User: What chemical problem does this site on the bacterial transcription elongation factor GreA pose?

Expert: The site is mostly helical and rich in acidic side chains, with a few basic ones and an exposed patch of phenylalanine and leucine. A binder has to cover that nonpolar patch without leaving the nearby charges cut off from water and unpaired. All structures and binding effects here are inferred by computation, not measured.

User: The target sequence is: MSEEKEYLSKEKFDELQKELDHLKSVRRKEIAESLEFAKSLGDLSENAEYHEARQDQAETEDRIVKLELMLKSAVITEKHKGGVIGIGSTVSIKKVDEKSERRYQIVGSEESNTKEGKISNKSPLGEALIGKSKGDKFSYETPSGIVSCTVVNVE

The starting minibinder, our first template, is: MTEKEFLERAAEILKGFITNEEDKEEFVRSMKNAEAAARFAHKIIRKARDSDNPAYEEEERYAKWQEFFKLFLKYKEEQKKQ

The two are predicted to dock like this:
Amino acid sequence: MSEEKEYLSKEKFDELQKELDHLKSVRRKEIAESLEFAKSLGDLSENAEYHEARQDQAETEDRIVKLELMLKSAVITEKHKGGVIGIGSTVSIKKVDEKSERRYQIVGSEESNTKEGKISNKSPLGEALIGKSKGDKFSYETPSGIVSCTVVNVE
Amino acid sequence: MTEKEFLERAAEILKGFITNEEDKEEFVRSMKNAEAAARFAHKIIRKARDSDNPAYEEEERYAKWQEFFKLFLKYKEEQKKQ
């Protein structure tokens, strides 16, 4: 299965959805009226207004198809609120080379406790997680080198 | 309505779209007859749609287009009955 995922913030997803709704309701009607207007001017083969309206129609329908596909395959990432990782978030991550998930809570530095899975927001891992969402890939530095991970879940 | 009446009404609808001297000159030339005015209206309103700094918000621009389009159709229908 060739699945091309589009990772979009909720804000961007909503913006694109509004564009799609506008194209399907307002823009299509405007183009239909432009075509009717152009036809009222006479000979269509020499009618610049008709050809321009047909080009507008083609471009609009193409944009609609692209937006429908993009929104159908979208994965919403909440980088500013909701499922966006911040202080207090509990997250599960998976290292690229490991099959097991690891669960952490991001806390302020004064509350960190590695035995309990509470990591500081100022640690390399904590800093890399802030602002991420479910499905995001990231890496962070360790004394042994750079480690690549995926965010599996945000509670 | 007469062609003169159509042109006067069309001019009122289109005034807000004129933002530079080149468009103003074309506007004046286009008010010579109903067909020229209609072609200019389509051109200038389409230009406003594609502008980075449009004279009107999209909803108002579309309302102006609908106003012009209905006016033109009414004029054309009345000319056919003569």

How do they meet?

Expert: Through the binder's third and fourth helices. Its Ala38, His42, Trp65, Phe69 and Phe72 surround target Phe37, while its Arg39, Arg46, Arg49 and Arg61 reach target carboxylates.

User: What does R61K do?

Expert: Predicted affinity is essentially unchanged, so the template stays. Binder Arg61, in helix 4, forms a salt bridge with target Glu30, whereas lysine finds no lasting partner. Binder Arg49 moves against Glu30 and pairs with target Glu33, which may compensate.

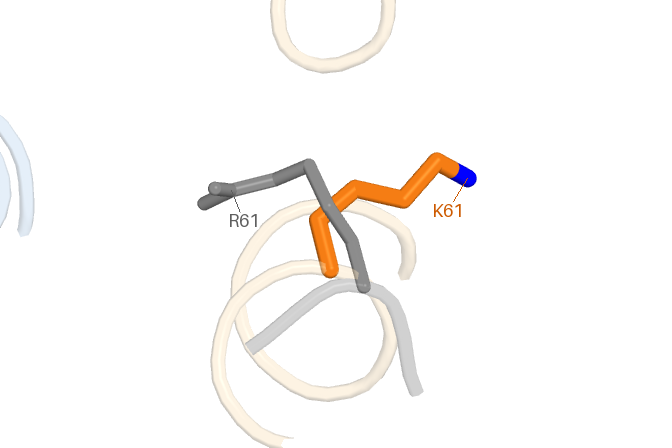
R61K is shown with the old binder overlaid on the new pose, the old side chain gray and the new orange, with no target residue (blue in other close-ups) near enough to draw. Each close-up shows one of several predicted models, with close polar atoms joined by dashes; the text follows the consensus of the predictions, so the two can differ.

User: What about A38F, H42K and W65M together?

Expert: This mutant is far inferior by the score. All three original residues touch target Phe37, and Trp65 also hydrogen-bonds to target Glu33. Crowding at position 38 or the loss of rings could be responsible, but the mutant has no reliable placement to inspect.

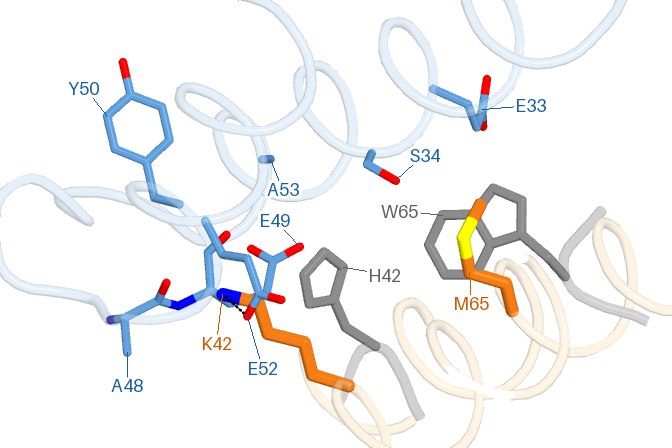
H42K and W65M are shown with target residues including Glu33, Ser34, Glu49 and Glu52.

User: And F69I alone?

Expert: It is predicted to weaken binding. Binder Phe69 lies against target Glu33, Glu36 and Phe37. With isoleucine the binding mode becomes uncertain; perhaps a side chain branched close to the backbone fits this helical position poorly.

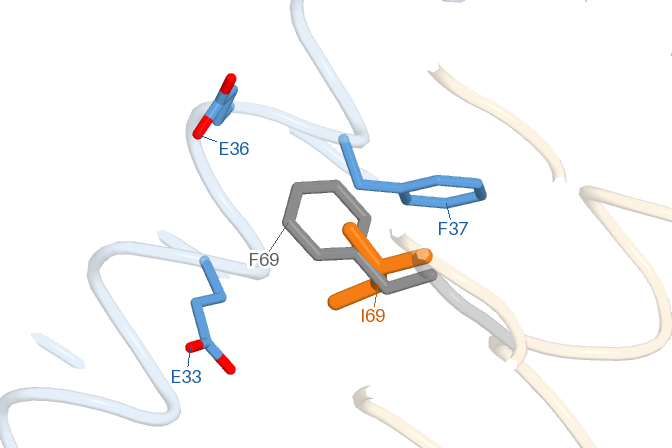
F69I is shown with target Glu33, Glu36 and Phe37.

User: How do E58V, R61Q and K76R fare?

Expert: Predicted affinity decreases, and no dependable pose emerges. In the template, binder Glu58 hydrogen-bonds to target His22, Arg61 pairs with target Glu30, and Lys76 bonds to the backbone of target Ser40. Valine cannot make that hydrogen bond and glutamine lacks the charge, but their effects cannot be separated.

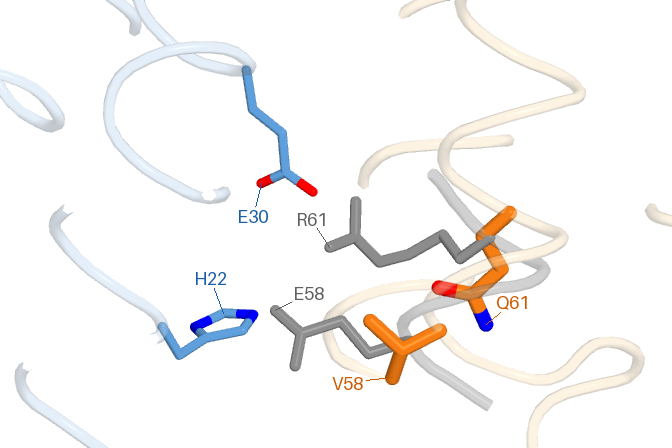
E58V and R61Q are shown with target His22 and Glu30.

User: What happens with E35R, R39Y and F68W?

Expert: They are predicted to weaken binding greatly, leaving the docking unresolved. Binder Glu35 and Phe68 only graze the target, while Arg39, in helix 3, rests on target Leu41 and pairs with Glu49. Losing that charge is a plausible cause, though the other substitutions may contribute.

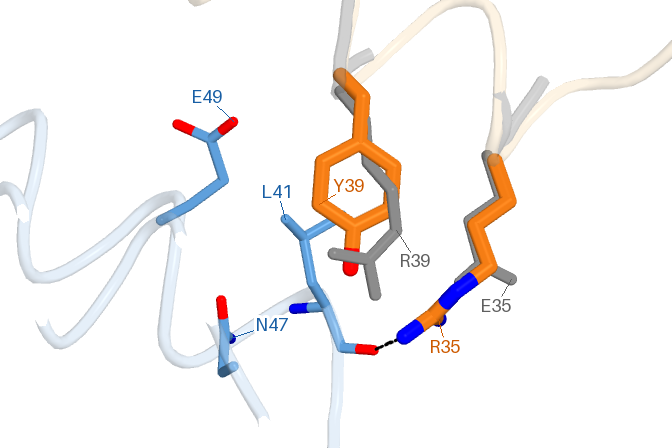
R39Y and E35R are shown with target Leu41, Asn47 and Glu49.

User: What of E26G, E58A and F69A?

Expert: The mutant is inferior by the score, and its placement is unclear. The alanines remove the groups that meet target His22 and Phe37. Binder Glu26 has no regular target contact, though glycine there could loosen helix 2.

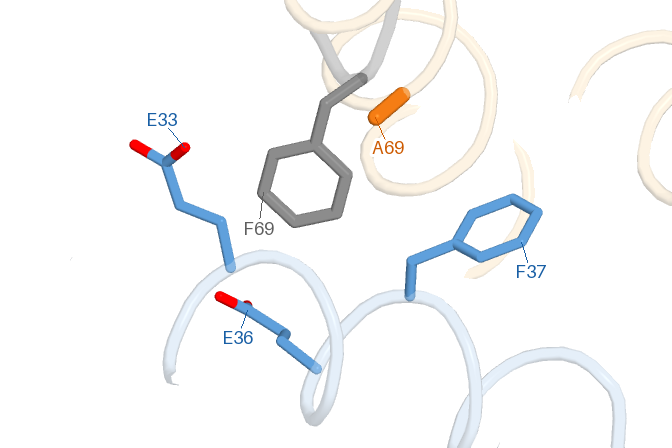
F69A is shown with target Glu33, Glu36 and Phe37.

User: And R39W, H42N and Y62M?

Expert: Predicted affinity decreases sharply. Tryptophan cannot form the salt bridge to target Glu49, asparagine offers target Phe37 no ring, and methionine lacks the hydroxyl that binder Tyr62 presents to target Glu33. Without a trustworthy pose, these remain possible causes.

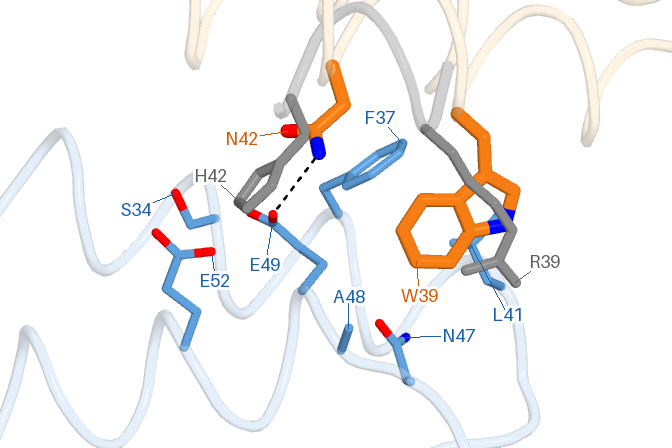
R39W and H42N are shown with target residues including Phe37, Leu41, Glu49 and Glu52.

User: What does R49K do?

Expert: It is predicted to strengthen binding and becomes the template. Binder Arg49, in helix 3, pairs with target Asp56 but presses against the like-charged Arg27; lysine holds no steady contact. The pose shifts, so binder Arg46 trades Asp56 for Glu33 and binder Lys47 pairs with Glu52. The gain may come from this rearrangement as a whole.

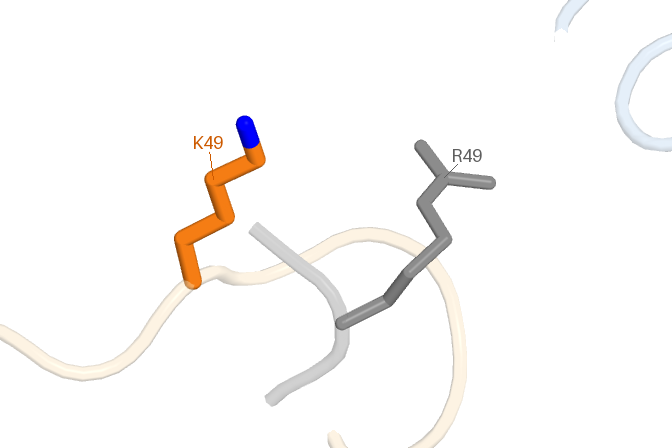
R49K is shown with the old binder overlaid on the new pose and no target residue near enough to draw.

User: On that template, what about H42F, A55I and F69L?

Expert: The mutant is superior by the score, and all three substitutions carry forward. Binder His42 touches target Ser34 and Phe37; phenylalanine covers Phe37, Glu49 and Glu52, plausibly providing a broader nonpolar face. Leu69 keeps contact with Phe37, exchanging Glu36 and Ser40 for Glu33, while loop position 55 remains out of contact. The pose shifts again, pairing binder Arg46 with Glu52 and Asp56. No single substitution can take the credit.

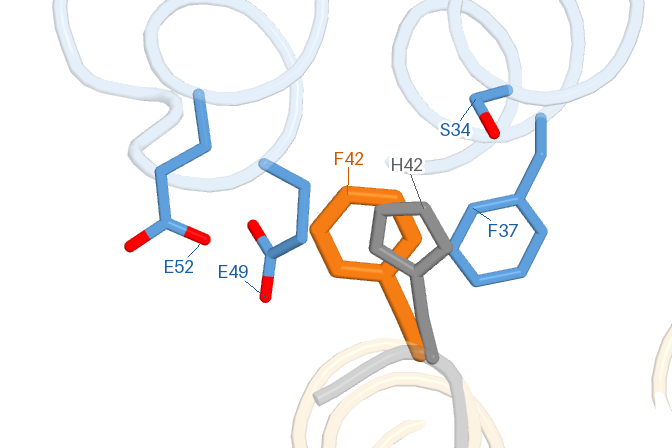
H42F is shown with target Ser34, Phe37, Glu49 and Glu52, the old binder overlaid on the new pose.

User: What does the reversal, K49R, do here?

Expert: The mutant is about level by the score, so the template keeps lysine. In this pose either side chain lies against target Arg27. Arginine adds a salt bridge to target Asp56, but binder Arg46 loses its bridge to Glu52, so the changes may cancel.

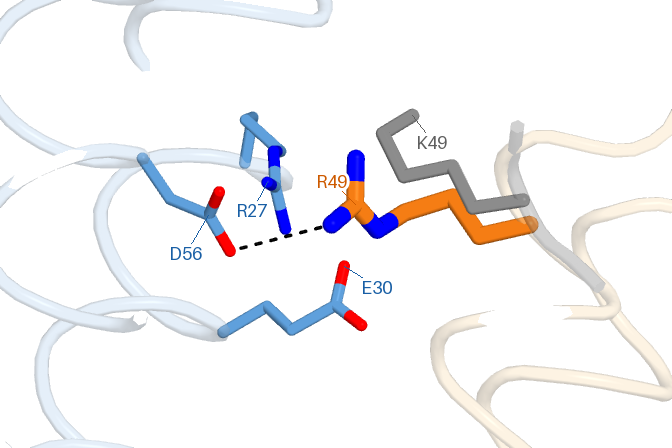
K49R is shown with target Arg27, Glu30 and Asp56.

User: And K49R combined with E58D and L73K?

Expert: Predicted affinity increases, making this the template. Binder position 49 remains beside target Arg27, and position 73 has no persistent contact before or after. Binder Glu58 sits near the like-charged target Glu30, whereas the shorter aspartate only brushes His22, which may ease repulsion. Binder Trp65 also gains a hydrogen bond to target Ser34. Since K49R alone makes little difference, the other substitutions probably matter, singly or in combination.

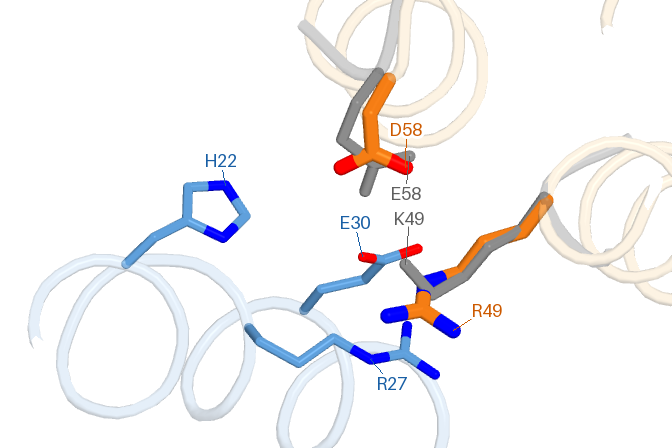
K49R and E58D are shown with target His22, Arg27 and Glu30.

User: How does F72L fare?

Expert: It is predicted to weaken binding severely, and the complex has no well-defined arrangement. Binder Phe72, in helix 4, spans target Phe37 and Leu41. Leucine is also nonpolar, but probably lacks the reach and flat surface to cover both.

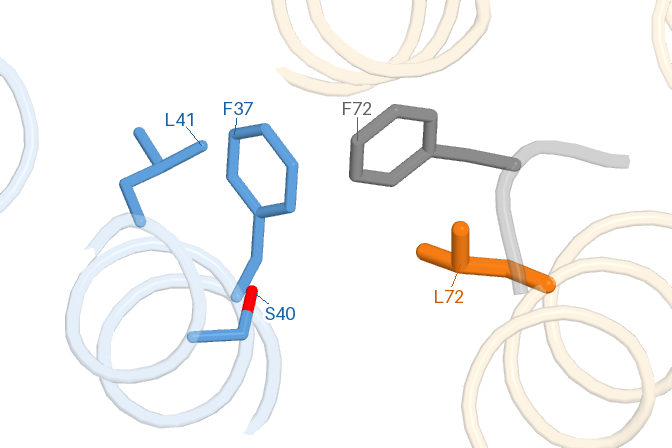
F72L is shown with target Phe37, Ser40 and Leu41.

User: What about R39N, R46H and Y62N?

Expert: By the score, the mutant is far inferior. The template's arginines pair with target Glu49, Glu52 and Asp56, and its Tyr62 lies on Val26 and Glu30 while bonding to Glu33. The shorter, largely neutral replacements probably cannot maintain these contacts, although the pose is too uncertain to tell.

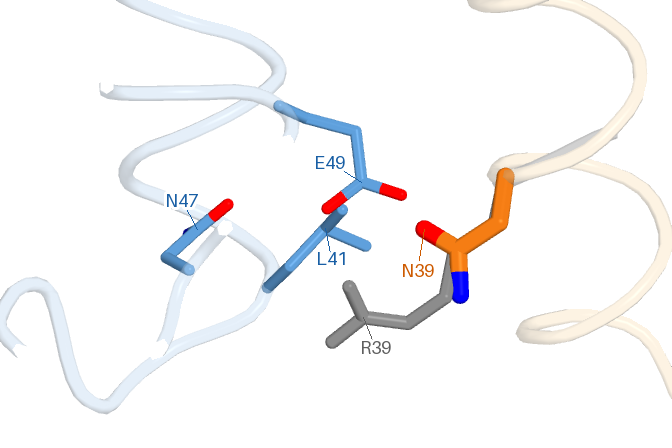
R39N is shown with target Leu41, Asn47 and Glu49, the mutant overlaid on the template's pose.

User: And R39Q alone?

Expert: Predicted affinity decreases. Glutamine only skims target Leu41 and Glu49, and the salt bridge disappears. Binder Arg49 gains a bridge to target Glu30, apparently without making up the loss. This isolated substitution suggests that position 39 needs arginine's length, charge or both.

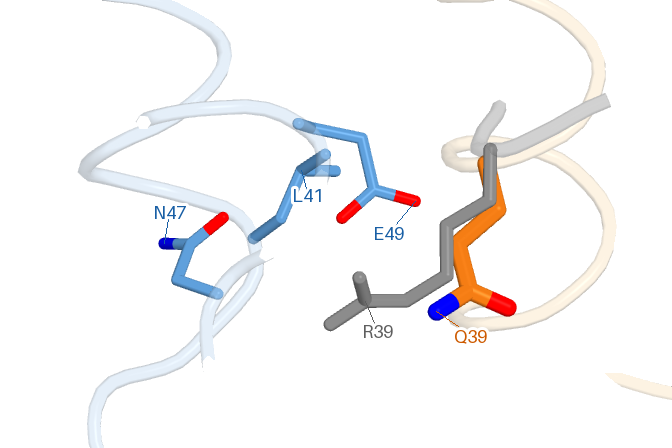
R39Q is shown with target Leu41, Asn47 and Glu49.

User: What happens with R49W?

Expert: A large decrease in affinity is predicted. Tryptophan leaves target Arg27 and settles against Glu30, while binder Arg61 loses its bridge to Glu30 and Tyr62 loses contact with target Val26. The bulky ring seems to disturb its neighbors, despite new contacts elsewhere.

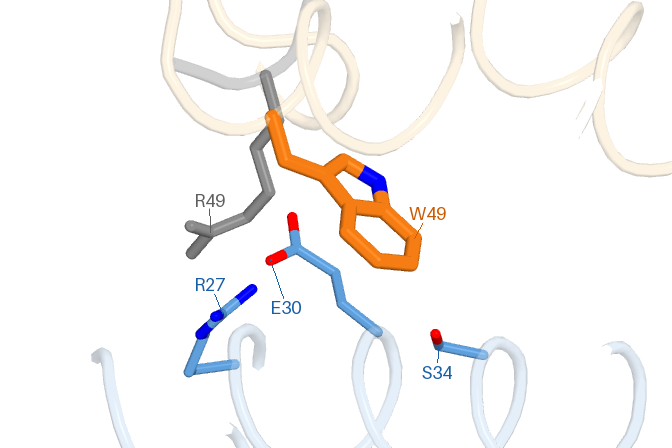
R49W is shown with target Arg27, Glu30 and Ser34, the old binder overlaid on the new pose.

User: And F42Y, R49H and Y62S?

Expert: This mutant is much inferior by the score. Binder Tyr42 retains target Phe37 and Glu49 but loses Glu52, and neither His49 nor Ser62 stays in touch with the target. The pose shifts, and binder Arg46 gives up Glu52 and Asp56 to sit near the like-charged Arg27. Which substitution drives this is unresolved.

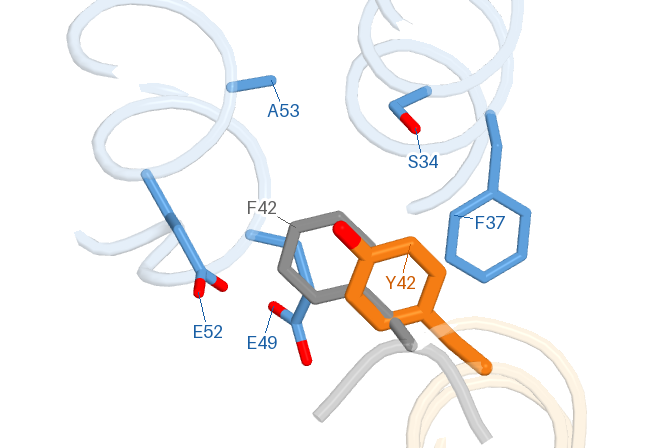
F42Y is shown with target Ser34, Phe37, Glu49, Glu52 and Ala53.

User: Which design is best overall?

Expert: The template carrying H42F, A55I, E58D, F69L and L73K, with Arg49 restored. It is far superior to the start by the score, and its interface is predicted with confidence.

Its sequence is: MTEKEFLERAAEILKGFITNEEDKEEFVRSMKNAEAAARFAFKIIRKARDSDNPIYEDEERYAKWQEFLKLFKKYKEEQKKQ

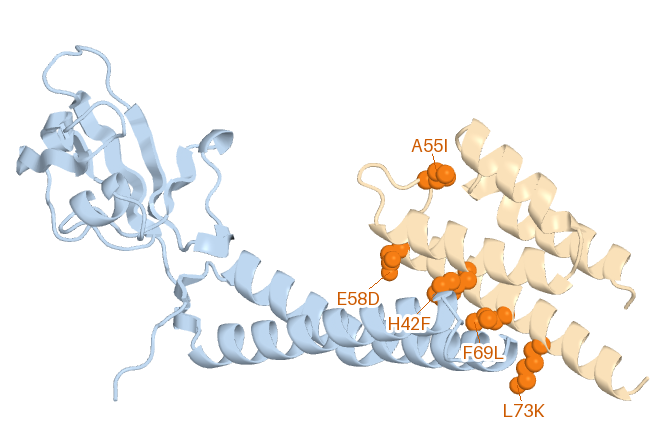
The whole complex is shown with the target pale blue, the binder pale orange and the side chains that differ from the start as orange spheres.

User: What does this target want from a binder?

Expert: The predictions favor a nonpolar cluster around target Phe37, built from binder Ala38, Phe42, Trp65, Leu69 and Phe72. The ring at position 72 has the clearest individual support, while Phe42 and Leu69 are supported only as part of a group.

Around that cluster, they favor long, positive side chains: binder Arg39 for target Glu49, and Arg46 for Glu52 and Asp56. Binder Tyr62 and Trp65 combine broad surfaces with hydrogen bonds to target Glu33 and Ser34. Positions 49 and 61 tolerate arginine or lysine in the backgrounds tried, and the shorter acid at 58 may reduce repulsion from target Glu30.

They disfavor removing the charge at binder position 39, placing tryptophan at 49 or isoleucine at 69, and shrinking Phe72 to leucine. Replacing Tyr62 also looks risky, though it changes only alongside other residues.